Side-chain replacements in a minibinder against Group-specific protein

An isoleucine on a helix of the target, Group-specific protein, marked the spot where a helix and a strand of a 64-residue minibinder both made contact. The binding outcomes described here, like the structures behind them, were computed by prediction and were not measured.

Target sequence: MKDIMKKVDLTDAKSSNLVALIYSNEVILVEDAFCPNEIKLKFNEIAILSAIKTAHIAKVSIRKELEALFHDTGVILVKQNVDYGSSQSITMHFEQFKKLQDEIEHLNKSM

Starting binder sequence: MVRVSVLDKEGRIIKRYEIPYESAESIIKLVKKGIAELRRTRERAKKEGVKNPERQEILQIEIN

In silico complex, binder last:
């Protein structure tokens, strides 16, 4: 089992329970609802997504099963589970995404 | 390979940039180029009095 370097609570008043589990080389986003959603992002994927800070309409194919859809207030991460014929999505306001970016930068500097 | 494309509403390529995947810094730089092109296209259309100034140009980013 990998050691979690930091657990960041991204939950706000208008979102479901959202937590970022930060590891040495990746982040797992966990949204705890009736059906928990988990989406894994590498640090370089987060850095690339952060370059789209302003509310531009953008579609990012991060990898085969994972897309990011940017809109005026935030980003929707959509993961396709081909084996089960389903999809998972996690929505973050730009403020939540910025909090995550700041925590990753802080951890990288202290290492 | 990383590809950044600015597409018009019909899916035609307005501008496209490609680089090999070397680092997150180089990818971010390329994405910023795409965003700047998208903004210039929208501002040009607004100045020309296009009736649909929020042309639905799309920034598309593909990471391999």
């Amino acid at each position: 089992m990998k050691d979690i370097m930091k657990k960041v609570d991204l939950t706000d008043a208008k979102s479901s329970n959202l937590v970022a589990l930060i590891y040495s080389n990746e982040v797992i986003l966990v949204e705890d609802a009736f059906c928990p959603n988990e989406i894994k992002l590498k640090f370089n994927e987060i850095a690339i997504l952060s370059a789209i800070k302003t509310a531009h309409i953008a579609k990012v194919s991060i990898r085969k099963e994972l897309e990011a859809l940017f809109h005026d207030t935030g980003v929707i991460l959509v993961k396709q589970n081909v084996d089960y014929g389903s999809s998972q999505s996690i929505t973050m306001h730009f403020e939540q995404f910025k909090k995550l970016q700041d925590e990753i930068e802080h951890l990288n500097k202290s290492m | 390979m990383v590809r950044v494309s600015v597409l018009d509403k019909e899916g035609r390529i307005i501008k496209r940039y490609e680089i090999p995947y070397e680092s997150a810094e180089s990818i971010i730089k390329l994405v910023k180029k795409g965003i700047a092109e998208l903004r210039r296209t929208r501002e040009r259309a607004k100045k020309e009095g296009v009736k649909n100034p929020e042309r639905q140009e799309i920034l598309q980013i593909e990471i391999n």

That isoleucine was target Ile48, and it met binder Ile27 and Ile63. Along the binder's first helix, Ile28 lay against target Ala47 and Ala51, Val31 against target Ile52, and Ile35 against target Ile52 and His56. The binder's third strand paired with a target strand, binder Leu59 and Ile61 making backbone hydrogen bonds to target Lys59 and Ser61. From a loop, binder Tyr21 hydrogen-bonded to target Asn44. Each variant carried replacements in the binder and was compared with the template, meaning the best design up to that point.

The variant p.Leu59Val gave a predicted loss. In the template, Leu59 had rested on target Ala58 while its backbone bonded to target Lys59. With the shorter valine, the binder could not be placed reliably, so there were no new contacts to compare.

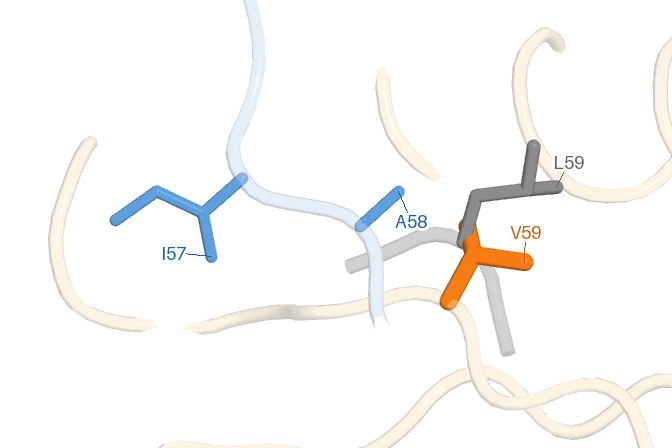
The p.Leu59Val replacement, with the old side chain in gray, the new one in orange, and target Ile57 and Ala58 in blue. Each close-up shows one of several predicted models, with close polar atoms joined by dashes; some don't hold up in repeat predictions, and the text doesn't count them.

With p.Leu59Ile/p.Ile63Pro, computed binding went down. The original residues had touched target Ala58 and Ile48, respectively, and the variant's placement was uncertain. Proline lacks a backbone amide hydrogen and often disturbs strands, but this pair could not show which replacement was responsible.

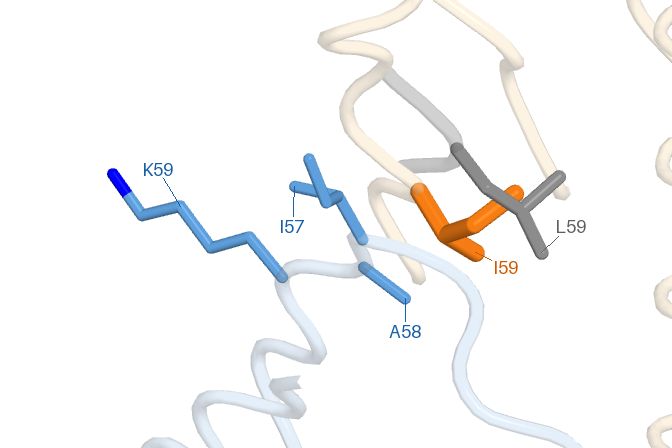
The p.Leu59Ile replacement, overlaid on the template's pose, with target Ile57, Ala58 and Lys59.

The variant p.Ile27Thr/p.Ile61Val produced a large predicted gain and became the template. Thr27 kept the helix's contact with target Ile48. Val61 gave up target Ile52 but still met target Val60, and its backbone now bonded to target Lys59 as well as Ser61. Binder Ala24 also came against target Ile48. Smaller side chains may have let the helix and strand settle closer, although neither replacement was tested alone.

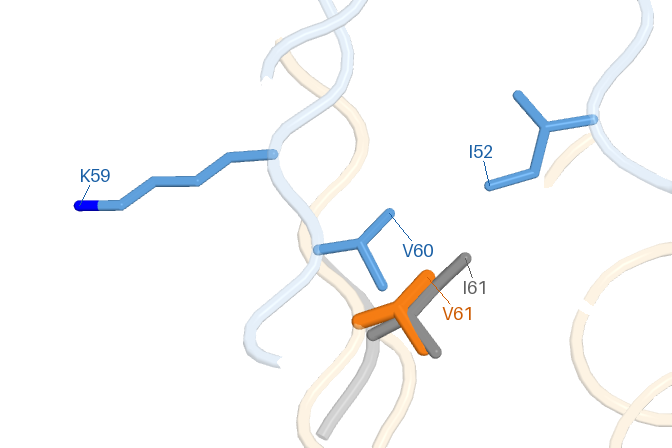
The p.Ile61Val replacement beside target Ile52, Lys59 and Val60.

Computed binding held about level with p.Gln60Glu. On the third strand, glutamine and glutamate alike only grazed target Lys59. Placing a negative charge near a lysine did not in itself create a salt bridge.

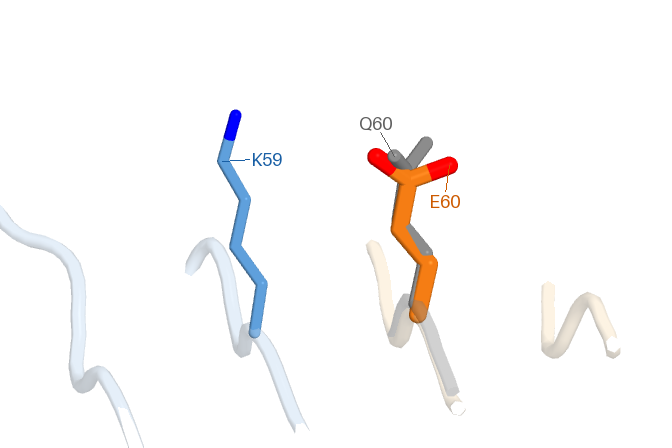
The p.Gln60Glu replacement beside target Lys59.

A large predicted loss followed p.Leu59Glu. Leucine had supplied a backbone bond to target Lys59, whereas the glutamate variant had no dependable bound arrangement. Since glutamate has the same backbone groups, the leucine side chain probably helped to support the strand pairing.

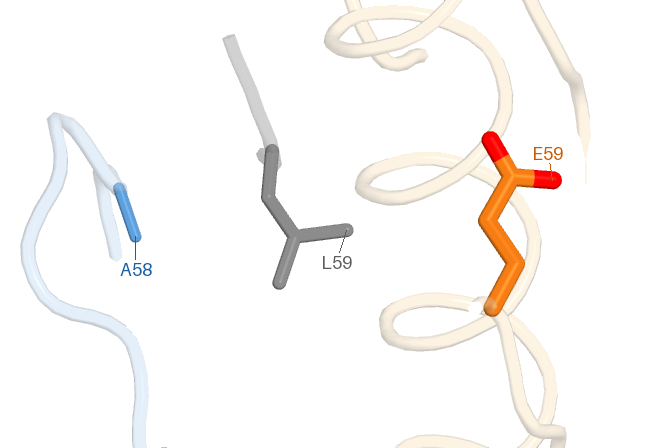
The p.Leu59Glu replacement, overlaid on the template's pose, with target Ala58.

Tested alone, p.Leu59Ile brought computed binding down. The backbone bond to target Lys59 dwindled to a faint contact, and binder Ala24 left target Ile48. Isoleucine is as large and nonpolar as leucine but branches nearer the backbone, which suggested that shape mattered here.

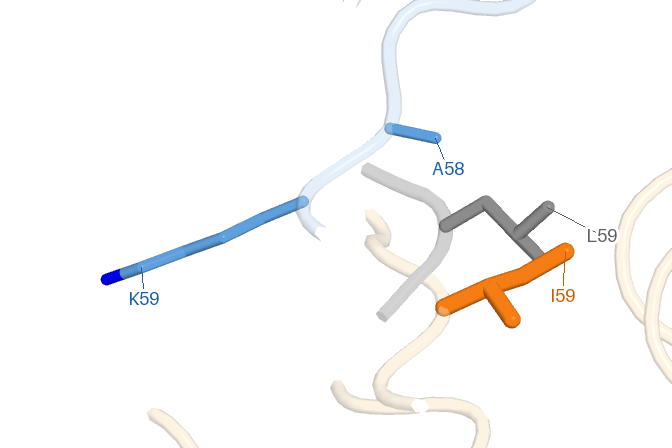
The p.Leu59Ile replacement with target Ala58 and Lys59.

With p.Ile63Gln, computed binding went down sharply. Ile63 had covered target Ile48 and, in this template, made a backbone bond to target Ser61. No reliable complex emerged with glutamine, whose polar amide was plausibly a poor partner for that hydrocarbon surface.

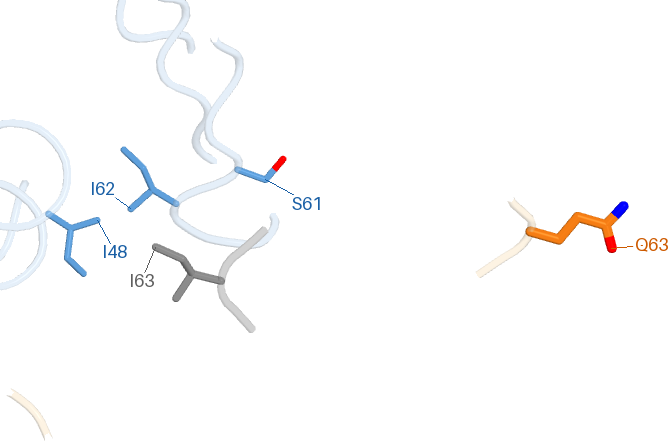
The p.Ile63Gln replacement, overlaid on the template's pose, with target Ile48, Ser61 and Ile62.

The replacement p.Gln60Arg led to a large predicted loss. Glutamine had merely brushed target Lys59, yet arginine left the binder's position unresolved. Repulsion between positive side chains was one possible reason, consistent with the earlier tolerance of glutamate.

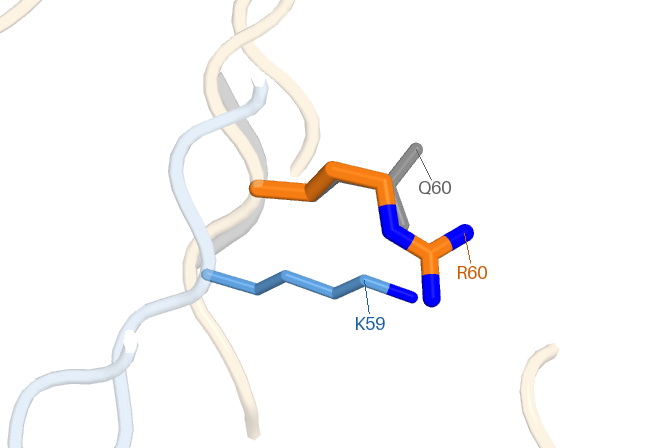
The p.Gln60Arg replacement, overlaid on the template's pose, with target Lys59.

For p.Leu38Ile, the prediction was essentially unchanged. Leu38, on the first helix, had made no consistent contact, while isoleucine reached target His56, as did binder Ile35. The added contacts brought no evident benefit, and the template was retained.

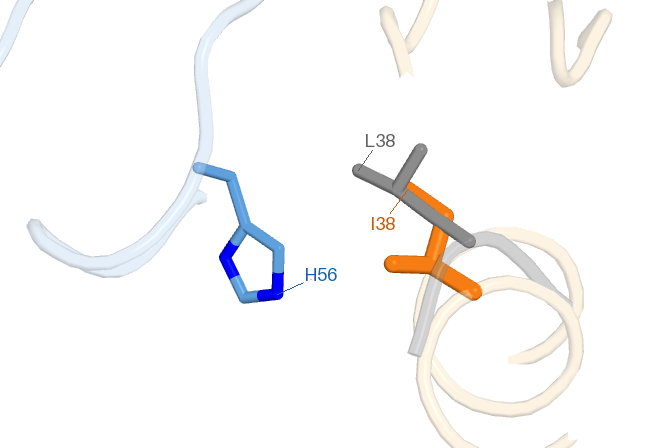
The p.Leu38Ile replacement near target His56.

The variant p.Ile35Met left computed binding much as it was. Isoleucine had skimmed target Ala51, Ile52 and Thr54, and the longer methionine settled against Ile52. The cost of ordering a flexible side chain may have offset the closer fit.

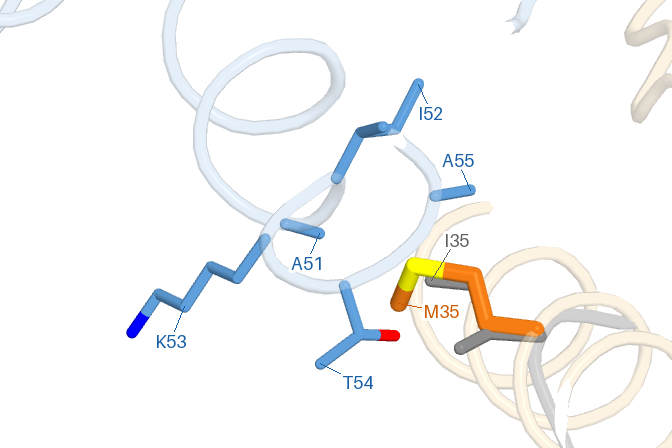
The p.Ile35Met replacement with target Ala51, Ile52, Lys53, Thr54 and Ala55.

Neither a predicted gain nor a loss came from p.Arg42Glu. Both side chains, farther along the first helix, made only glancing contact with target His56, which may explain why reversing the charge mattered so little.

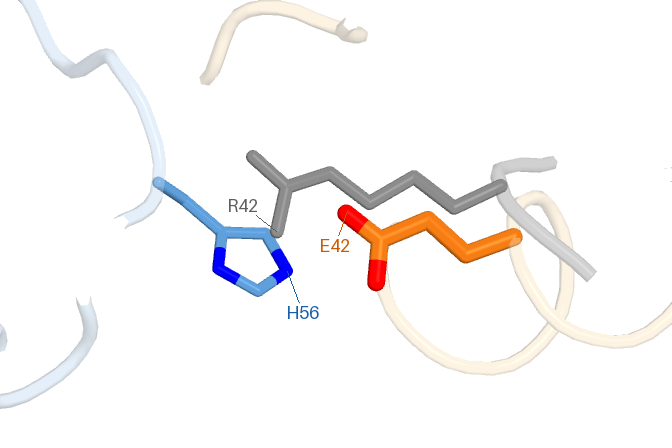
The p.Arg42Glu replacement near target His56.

With p.Ile35Glu, computed binding stayed about the same. In place of isoleucine's light contacts, glutamate lay against target Lys53 and hydrogen-bonded to target Thr54 and to the backbone of both residues. Meanwhile, binder Ile28 lost target Ala47. That loss, or the cost of drawing a charge out of water, may have cancelled the new bonds.

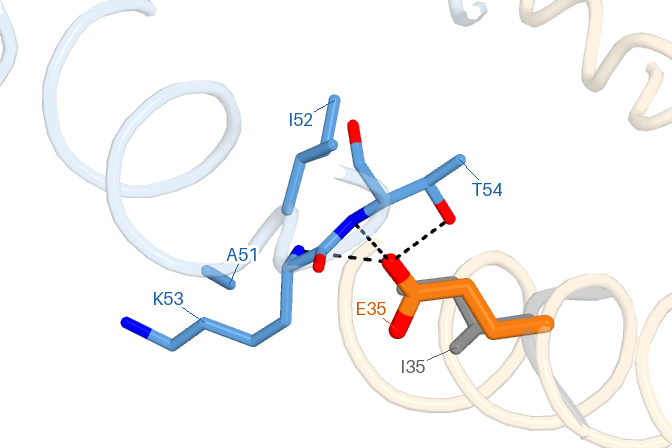
The p.Ile35Glu replacement with target Ala51, Ile52, Lys53 and Thr54.

The replacement p.Arg40Glu made no appreciable difference to the prediction. Neither residue at this helix position engaged the target consistently.

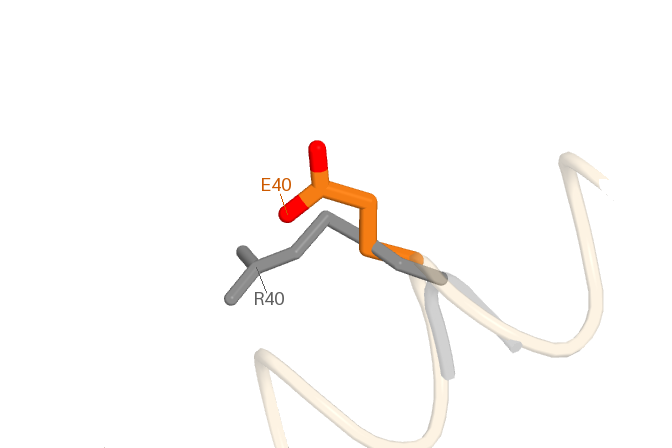
The p.Arg40Glu replacement, with no target residue near enough to draw.

Computed binding was similarly steady with p.Arg42Gln. Arginine's faint contact with target His56 disappeared, suggesting that it had contributed little in this template.

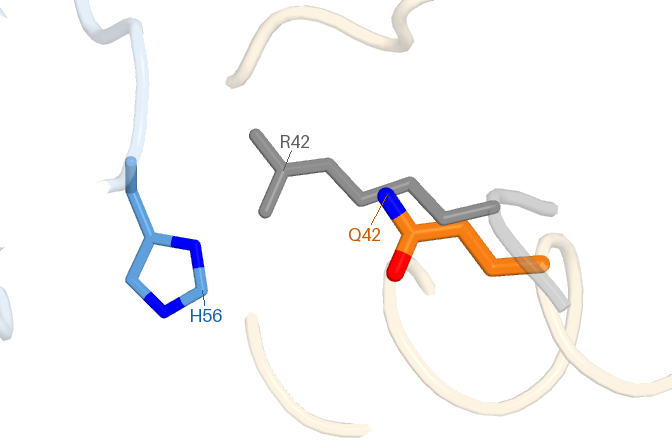
The p.Arg42Gln replacement with target His56.

The variant p.Leu59Tyr sent computed binding far down. Where leucine had paired with the backbone of target Lys59, tyrosine gave no trustworthy placement. Its ring may have been too bulky. Together with valine, isoleucine and glutamate, it pointed to a position sensitive to size, branching and polarity.

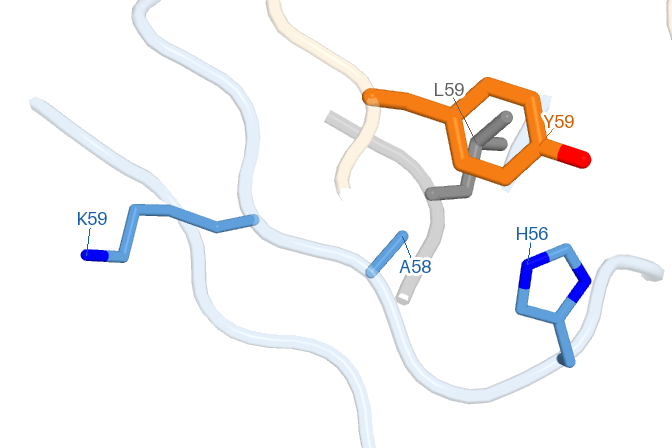
The p.Leu59Tyr replacement with target His56, Ala58 and Lys59.

With p.Glu57Phe, computed binding went up, and this variant became the template. Neither glutamate nor phenylalanine at this third-strand position held a lasting contact, so direct interactions did not explain the result. Binder Arg55, in the nearby loop, newly leaned on target Ile57, hinting at an indirect effect on local conformation.

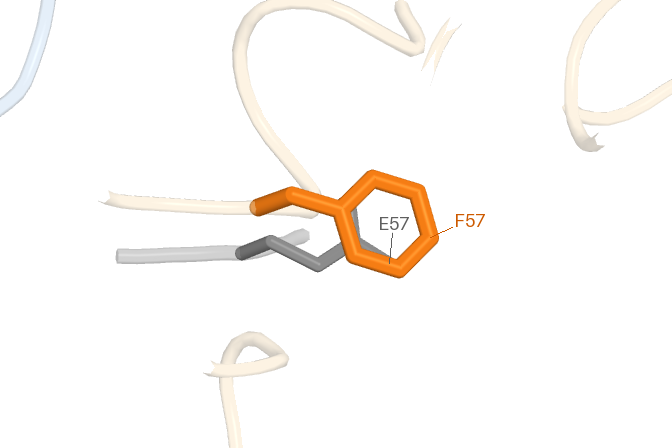
The p.Glu57Phe replacement, with no target residue within drawing range.

Combining p.Ile35Met/p.Gln60Glu resulted in a predicted loss. Ile35 had lightly touched target Ala51, Ile52, Thr54 and Ala55, but methionine brushed only Ala51. Binder position 60 still grazed target Lys59. Elsewhere, binder Ile28 lost target Ala51, and binder Leu38 and Leu59 lost target Ala55. Each replacement had been neutral in the previous template, so either their combination or the changed background could have been the cause.

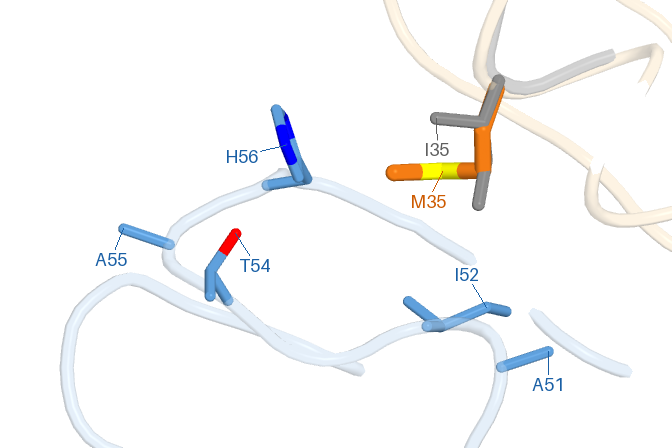
The p.Ile35Met replacement with target Ala51, Ile52, Thr54, Ala55 and His56.

For p.Arg42Leu/p.Ile63His, the predicted loss was large. In this template Arg42 had hydrogen-bonded to the backbone of target Ala55, which a leucine side chain could not do. His63 preserved the contact with target Ile48 and the backbone bond to target Ser61, but binder Ala24, Val31 and Leu38 parted from target Ile48, Ala51 and Ala55, respectively. The helix appeared to have loosened, and either replacement could have contributed.

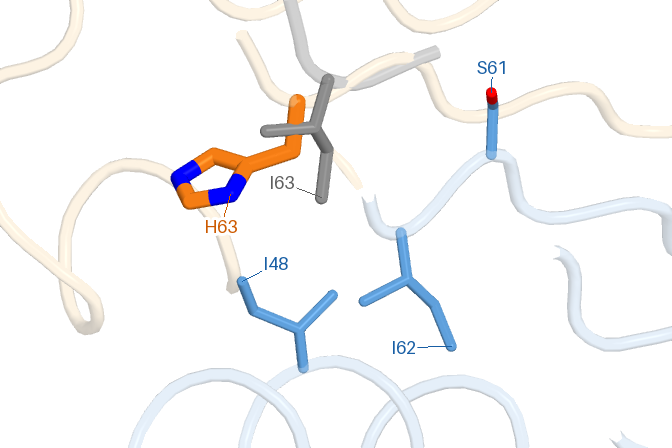
The p.Ile63His replacement with target Ile48, Ser61 and Ile62.

The replacement p.Glu62Val yielded a predicted gain and was carried forward. Glutamate had scarcely reached target Ser61, whereas valine packed against it. Valine also favors strand conformations, so it may have steadied the pairing segment.

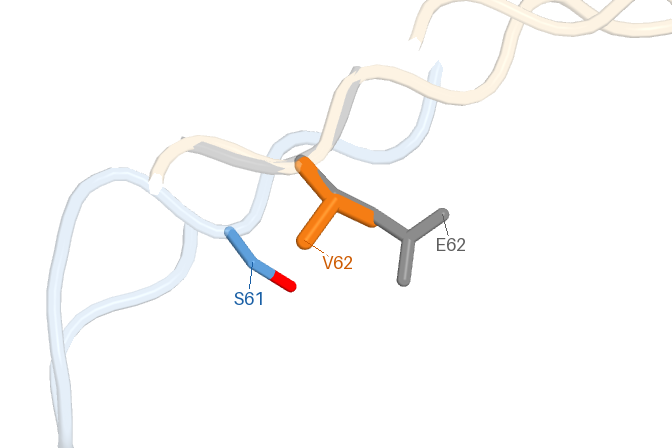
The p.Glu62Val replacement beside target Ser61.

That variant was the best overall. It carried p.Ile27Thr/p.Glu57Phe/p.Ile61Val/p.Glu62Val and showed a large predicted gain over the start, with a confidently modelled interface.

Final binder sequence: MVRVSVLDKEGRIIKRYEIPYESAESTIKLVKKGIAELRRTRERAKKEGVKNPERQFILQVVIN

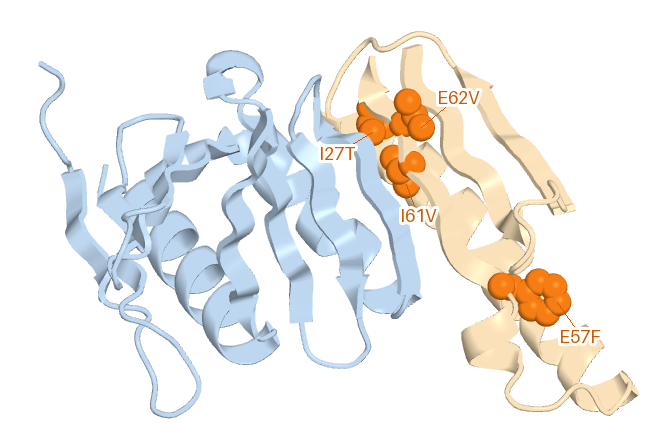
The whole final complex, with the target in pale blue, the binder in pale orange, and side chains that differ from the start as orange spheres.

Against this target, the predictions favored a binder strand paired with the backbone of target Ile57, Lys59 and Ser61 and lined with well-fitting nonpolar side chains. These were leucine at binder position 59 against target Ala55 and Ala58, valine at 61 against target Ile52 and Val60, valine at 62 against target Ser61, and isoleucine at 63 against target Ile48 and Ile62. Phenylalanine was preferred to glutamate at binder position 57, near the loop where binder Arg55 met target Ile57 and formed a salt bridge with target Asp72.

On the binder helix, the favored design used small or aliphatic residues, Ala24, Thr27, Ile28 and Val31, to cover the patch around target Ile48, Ala51 and Ile52, though binder Thr27 and Val61 were supported only as a pair. Binder Leu38 and Arg42 met target Ala55, and the single replacements tried at binder positions 35, 38, 40 and 42 offered no advantage. The predictions argued against valine, isoleucine, glutamate or tyrosine at binder position 59, arginine at 60 and glutamine at 63. They also disfavored methionine at 35 together with glutamate at 60 and, on the weaker evidence of paired replacements, proline or histidine at 63 and leucine at 42.